# Fitting a minibinder to an anti-repressor protein

This site on the anti-repressor protein poses a mixed chemical problem. Its helices display leucine, valine and methionine among charged and polar residues, so a binder must cover greasy patches while accommodating neighbours that prefer water.

Target sequence: MNRLGINQLLYYLTGNLHSMLDSHDIFCYCMFIQCLHGEEEMQRQYHHPLEEGFEERIHTPVGVRSLVEDSHLMKLLRELDKDGFNVDGPLAELVALVNYVTSSQMTMQDLQTHLDYCAEQLRKQTT

Starting 63-residue minibinder: SRRRKLRRLRRAARDVERAYRRFQRVKREFRSGEASLMELADAELELWRAILRRHDAALEVLQ

Computed backbone of the complex, before any changes:
């Protein structure tokens, strides 16, 4: 019944663009400039407190996306790497979790969109 | 508004293509020992940021 659209949406929105990776420098440059501005505040190494309201977002799809957008774990691992610690293990695990969680979230959004479409088509049939 | 959504989607798609090419380059550099795993992870996260922006733009269009 359902399904070809779901599979096509999954491939369109998630799969083929997985194949997919180049370049990094604007983010690093922006971070460098901002660090120069806030240098005294950045002296607290390894300090990444949970911000007000952030705990509500952790339990939502928006909060899960923060692993990609503004990850406290990536910030901590980057600091440890700069200090000479080997962080390859947890770094690989973090990237793997990001891959799974973002793919799963996109799949769920695609499914919801398809279900909404099907519900609307059924409404048209009954009115 | 729909034309604006389509322009946003097209821009996001181009951003994904750029991020994709950058990741492939960093991946090759990682395999050859010229880039760190941290650099590879950064490139992969940037690609996911671009993919998510395109996905959001696509959902806005597809309703």
């Amino acid at each position: 019944m359902n399904r070809l659209g779901i599979n096509q949406l999954l491939y369109y929105l998630t799969g083929n663009l997985h194949s997919m990776l180049d370049s990094h420098d604007i983010f690093c440059y922006c971070m460098f400039i901002q660090c120069l501005h806030g240098e005294e505040e950045m002296q607290r190494q390894y300090h990444h407190p949970l911000e007000e309201g952030f705990e509500e977002r952790i339990h939502t799809p928006v909060g899960v996306r923060s692993l990609v957008e503004d990850s406290h774990l990536m910030k901590l691992l980057r600091e440890l790497d700069k200090d000479g610690f080997n962080v390859d293990g947890p770094l690989a695990e973090l990237v793997a979790l990001v891959n799974y969680v973002t793919s799963s979230q996109m799949t769920m959004q695609d499914l919801q969109t398809h279900l909404d479409y099907c519900a609307e088509q059924l409404r048209k049939q009954t009115t | 508004s729909r034309r604006r959504k389509l322009r946003r989607l097209r821009r996001a798609a181009r951003d994904v293509e750029r991020a994709y090419r950058r990741f492939q380059r960093v991946k090759r550099e990682f395999r050859s020992g010229e880039a760190s795993l941290m650099e590879l992870a950064d490139a992969e996260l940037e690609l996911w940021r671009a993919i998510l922006r395109r996905h959001d733009a696509a959902l806005e269009v597809l309703q």

The binder meets the target through its second helix. Each trial mutates the incumbent, the best design so far. All structures and binding outcomes here are computed predictions, not measurements.

## Trial 1: L45->M

Problem: What does L45->M do in the middle of the binder's second helix?

Solution: Predicted binding is about the same, so leucine stays. Although the pose shifts, methionine lies against target M74 and V98 just as leucine does, suggesting that either hydrophobic chain fits.

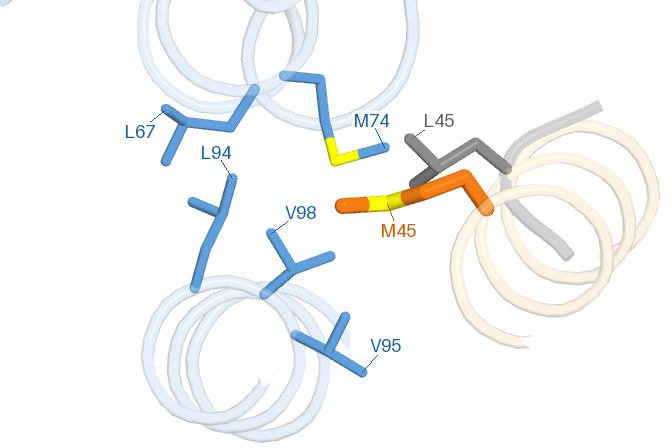
L45->M near target M74 and V98, with the old side chain gray, the new one orange and target residues blue. Only one of the repeated predictions is pictured each time, with dashes for its possible hydrogen bonds; the text goes by what most predictions agree on, which may be fewer bonds.

## Trial 2: R49->K

Problem: Does R49->K, exchanging one positive side chain for another, matter?

Solution: It leaves modelled binding essentially unchanged and is not kept. Lysine loses arginine's hydrogen bond to the backbone of target V68 but, in a shifted pose, touches both V68 and E69. That bond appears dispensable.

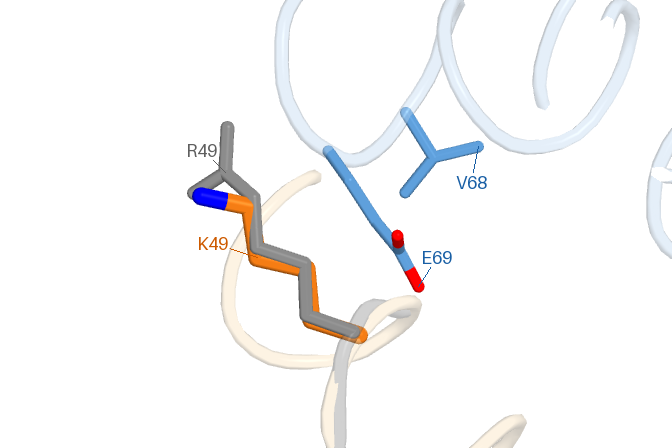
R49->K beside target V68 and E69.

## Trial 3: R18->M/R22->K/E46->D

Problem: How does the binder respond to R18->M/R22->K/E46->D?

Solution: No real change in binding is predicted, and the incumbent stands. The pose moves, but binder positions 18 and 22 on the first helix and 46 on the second make no lasting target contact before or after.

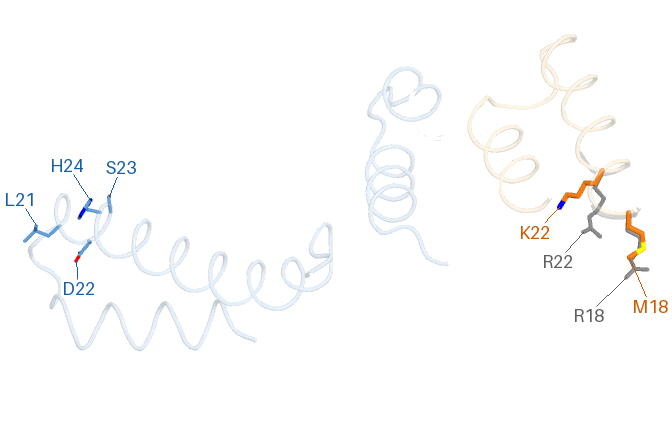
R18->M and R22->K with target L21, D22, S23 and H24.

## Trial 4: R22->N/L37->A/L47->Y

Problem: What follows from R22->N/L37->A/L47->Y?

Solution: Computed binding holds level, so none is adopted. Early in the binder's second helix, alanine 37 keeps contact with target D88 but no longer reaches L91. The pose shifts, bringing binder L45 against target V95 and binder R49 against target E69, which may compensate. The other two positions stay off the interface.

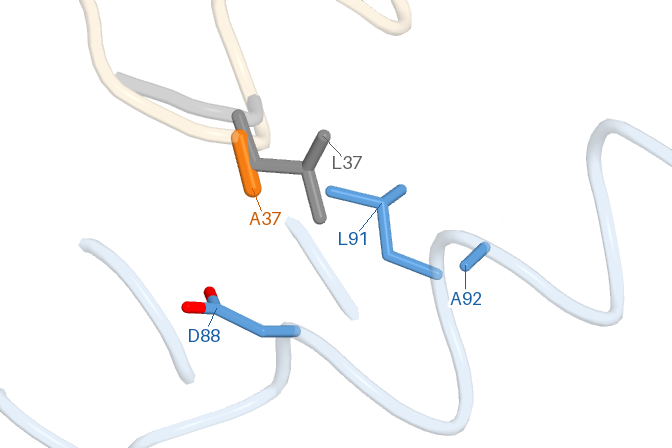
L37->A near target D88, L91 and A92.

## Trial 5: A41->W

Problem: What happens when A41->W puts a large ring on the second helix?

Solution: The mutation is predicted to weaken binding and is dropped. Alanine rests against target L91, whereas the tryptophan variant cannot be placed reliably. A likely reason is that the helices approach too closely here to admit the ring.

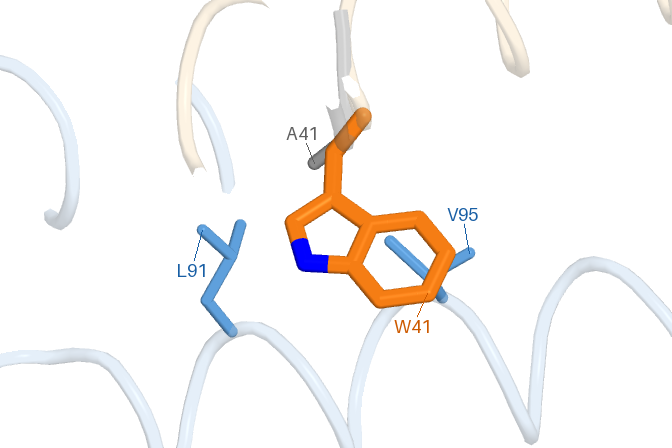
A41->W with target L91 and V95.

## Trial 6: W48->I

Problem: What happens when W48->I takes a large ring off the second helix?

Solution: The mutation is predicted to strengthen binding and enters the incumbent. Tryptophan hydrogen-bonds to target N99 and lies against N99, T102 and S103. Isoleucine gives up the bond and S103, keeps the other contacts and reaches target V68. As the pose adjusts, binder R49 also meets target E69. The smaller, branched chain may let the helix seat better.

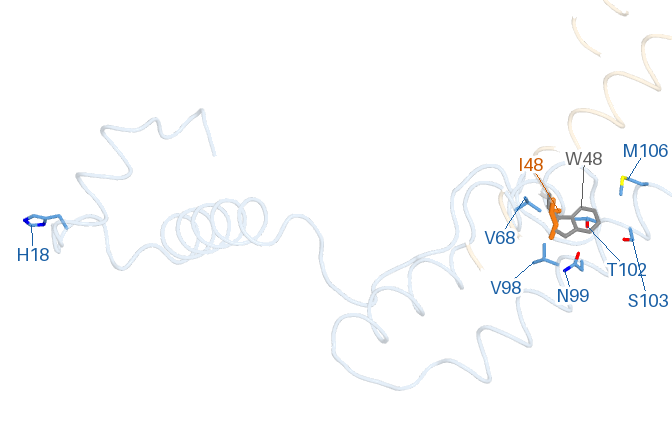
W48->I among target V68, N99, T102 and S103.

## Trial 7: F30->Y/R49->K/H55->S

Problem: How does F30->Y/R49->K/H55->S compare with the incumbent?

Solution: Weaker binding is predicted, and the set is discarded. Binder H55 sits against target M106 and Q109 and hydrogen-bonds to Q109 and D110; serine retains only the Q109 bond. Binder K49 loses the backbone bond to target V68 and the salt bridge that arginine now makes with E69. Binder position 30 has no steady contact. Since R49->K alone is neutral earlier, H55->S is the likelier cause, though it is not isolated.

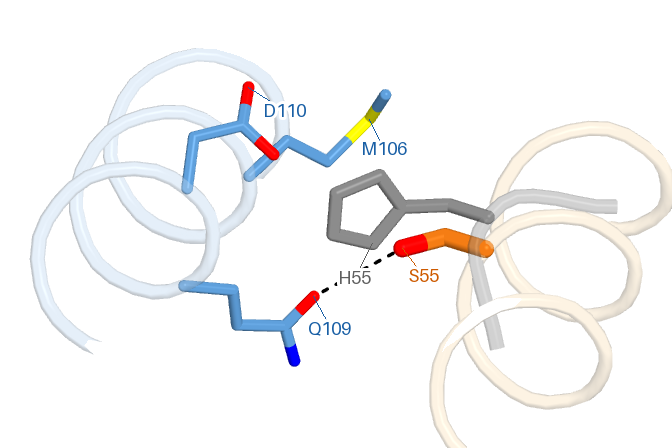
H55->S beside target M106, Q109 and D110.

## Trial 8: E44->F/L45->Y/R49->H

Problem: What comes of adding rings along the second helix with E44->F/L45->Y/R49->H?

Solution: This is predicted to weaken binding greatly, so the incumbent remains. The original side chains touch target V95, M74, V98 and V68, with polar links to N99 and E69. No dependable pose emerges for the variant, so crowding and lost polar bonds are only possible explanations.

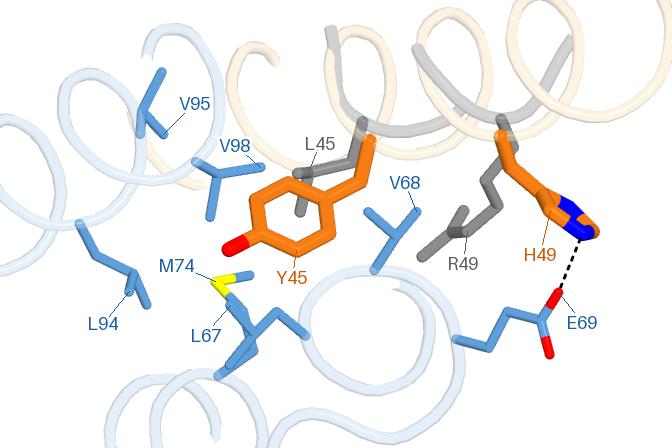
L45->Y and R49->H with target V68, E69, M74 and V98.

## Trial 9: M38->A/L45->F

Problem: What does M38->A/L45->F do by shrinking one side chain and enlarging another?

Solution: The pair is expected to weaken binding and is set aside. Binder M38 lies across target R78, D81 and L91, while alanine only grazes that area. In the shifted pose, binder F45 leaves target M74 and touches V68, L94, V95 and V98. Lost packing, displacement by the ring, or both may be responsible.

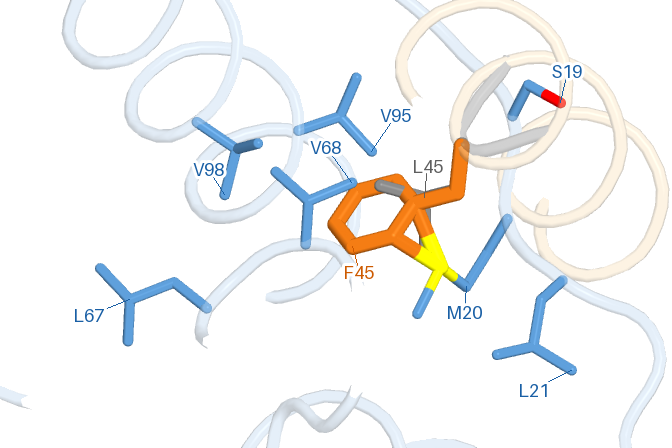
L45->F near target V68, V95 and V98, with the old binder laid onto the new pose.

## Trial 10: M38->I/A41->L/R49->Q

Problem: Where does M38->I/A41->L/R49->Q lead?

Solution: Predicted binding falls sharply, and nothing is retained. Binder M38 and A41 normally share target L91, and binder R49 pairs with target E69. The variant has no trustworthy pose, but extra bulk at position 41 is a plausible contributor, given A41->W.

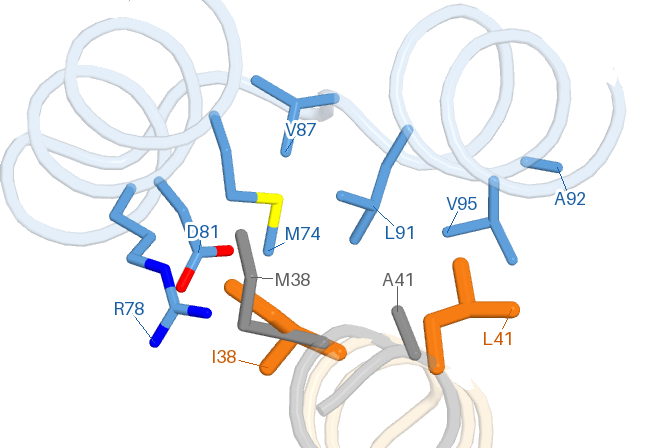
M38->I and A41->L near target R78, D81, L91 and V95.

## Trial 11: D42->T/I51->M

Problem: What is the effect of D42->T/I51->M on the second helix?

Solution: Binding is predicted to stay much the same, leaving the incumbent in place. Threonine replaces aspartate's salt bridge to target R78 with a hydrogen bond, which may suffice. Methionine only brushes target M106, where isoleucine packs. Nearby, binder I48 trades target V68 for V98.

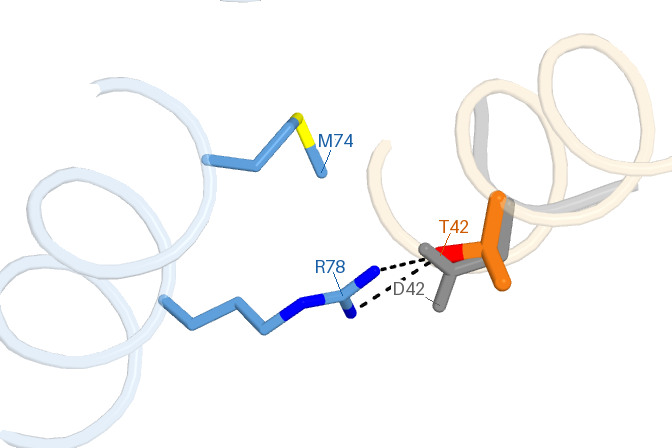
D42->T with target M74 and R78.

## Trial 12: E44->Q/R49->V/D56->Q

Problem: What happens when E44->Q/R49->V/D56->Q makes charged side chains neutral?

Solution: The set is predicted to weaken binding severely and is rejected. Binder Q44 still touches target V95 but loses the hydrogen bond to N99. Binder V49 stays against target V68 and E69 without arginine's polar bonds, and binder Q56 forfeits the salt bridge to target R65. The pose shifts, suggesting that these links together help position the helix.

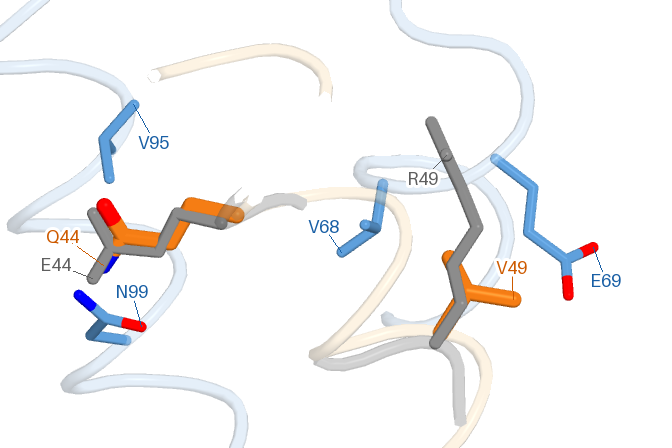
E44->Q and R49->V with target V68, E69, V95 and N99.

## Trial 13: D42->W/L45->F

Problem: How does the aromatic pair D42->W/L45->F fare?

Solution: Modelled binding weakens, so neither is kept. Tryptophan leans on target M74 and R78 but cannot form aspartate's salt bridge. Phenylalanine adds target V68, L94 and V95 to leucine's contacts. The broader coverage apparently fails to offset the lost charge pair or the added bulk.

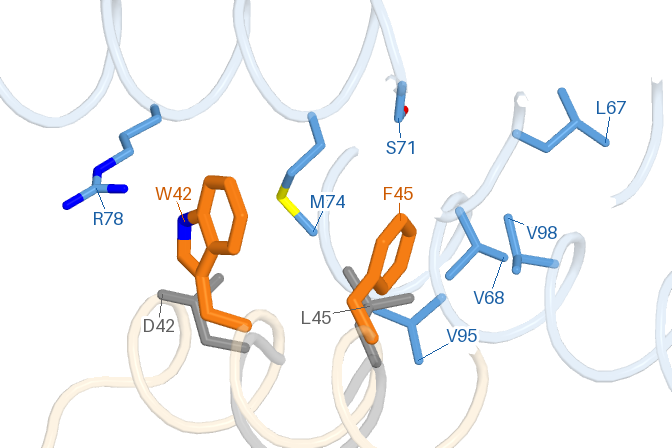
D42->W and L45->F among target V68, M74, R78, V95 and V98.

## Trial 14: E34->S/L37->A/R53->D

Problem: What results from E34->S/L37->A/R53->D, which includes a charge reversal?

Solution: It is predicted to strengthen binding greatly, and all three mutations are carried forward. Binder position 53, on the second helix, switches its salt bridge from target E69 to R65, which also pairs with binder D56. Binder A37 again loses target L91, loop position 34 has no steady contact, and binder R49 loses its bond to the target V68 backbone. The new charge pair is an appealing explanation, but no trial tests it alone.

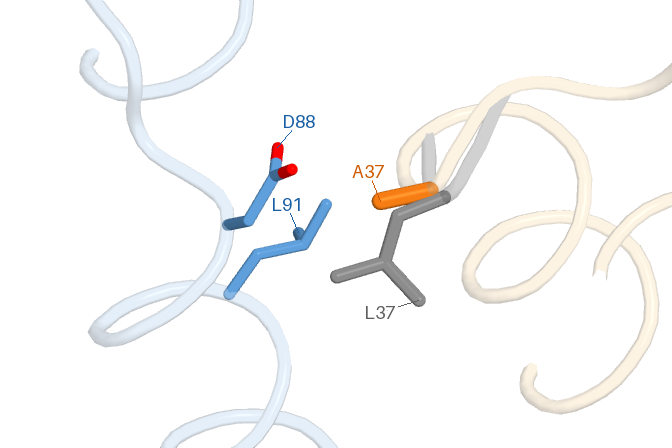
L37->A beside target D88 and L91.

## Trial 15: A13->S/I51->K

Problem: What do the more polar side chains of A13->S/I51->K bring?

Solution: Together they are predicted to strengthen binding, giving a new incumbent. Binder position 13, on the first helix, stays off the interface, and lysine 51 only skims target M106, against which isoleucine rests. These contacts do not explain the gain.

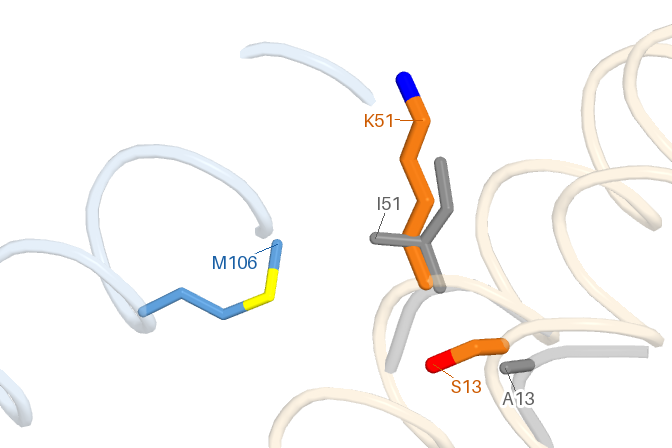
A13->S and I51->K with target M106.

## Trial 16: R49->K

Problem: What does R49->K do in this altered background?

Solution: Expected binding is about level, and arginine stays. Lysine keeps contact with target E69 while losing V68, so a long positive chain near E69 may be enough.

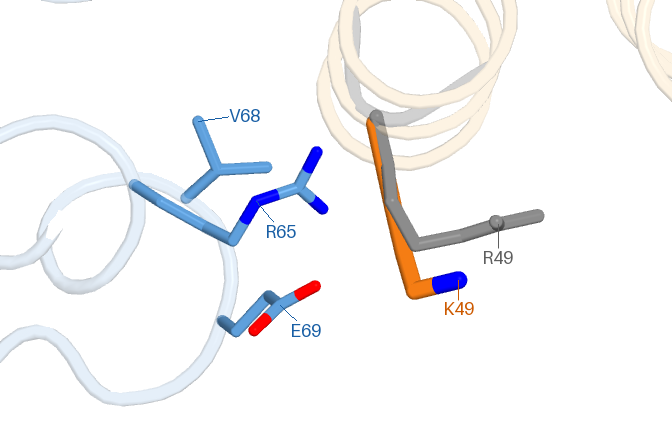
R49->K near target R65, V68 and E69.

## The resulting design

The best design comes from trial 15. It carries A13->S/E34->S/L37->A/W48->I/I51->K/R53->D, has a confidently modelled interface, and is predicted to bind far more strongly than the start.

Final sequence: SRRRKLRRLRRASRDVERAYRRFQRVKREFRSGSASAMELADAELELIRAKLDRHDAALEVLQ

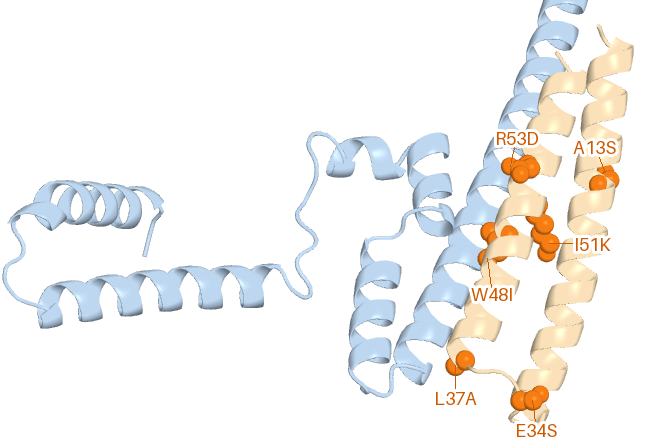
The whole final complex, with the target pale blue, the binder pale orange and side chains that differ from the start as orange spheres.

## What this target wants from a binder

The predictions favor a helix with a hydrophobic stripe of modest bulk. Binder M38 and a small A41 cover target L91, leucine or methionine at 45 meets target M74, and isoleucine suits 48 better than tryptophan. Binder L52 and L59 extend the stripe, though neither is varied.

Around it, they favor matched polar partners: binder D42 with target R78, arginine or lysine at 49 near target E69, binder D53 and D56 with target R65, and binder H55 with target Q109 and D110. Binder positions 37 and 51 do not appear to need large hydrophobic chains.

They disfavor bulk at 41, most clearly tryptophan. On the less direct evidence of combined mutations, they also argue against aromatic rings at 45, shortening M38 or H55, and removing several interface charges at once.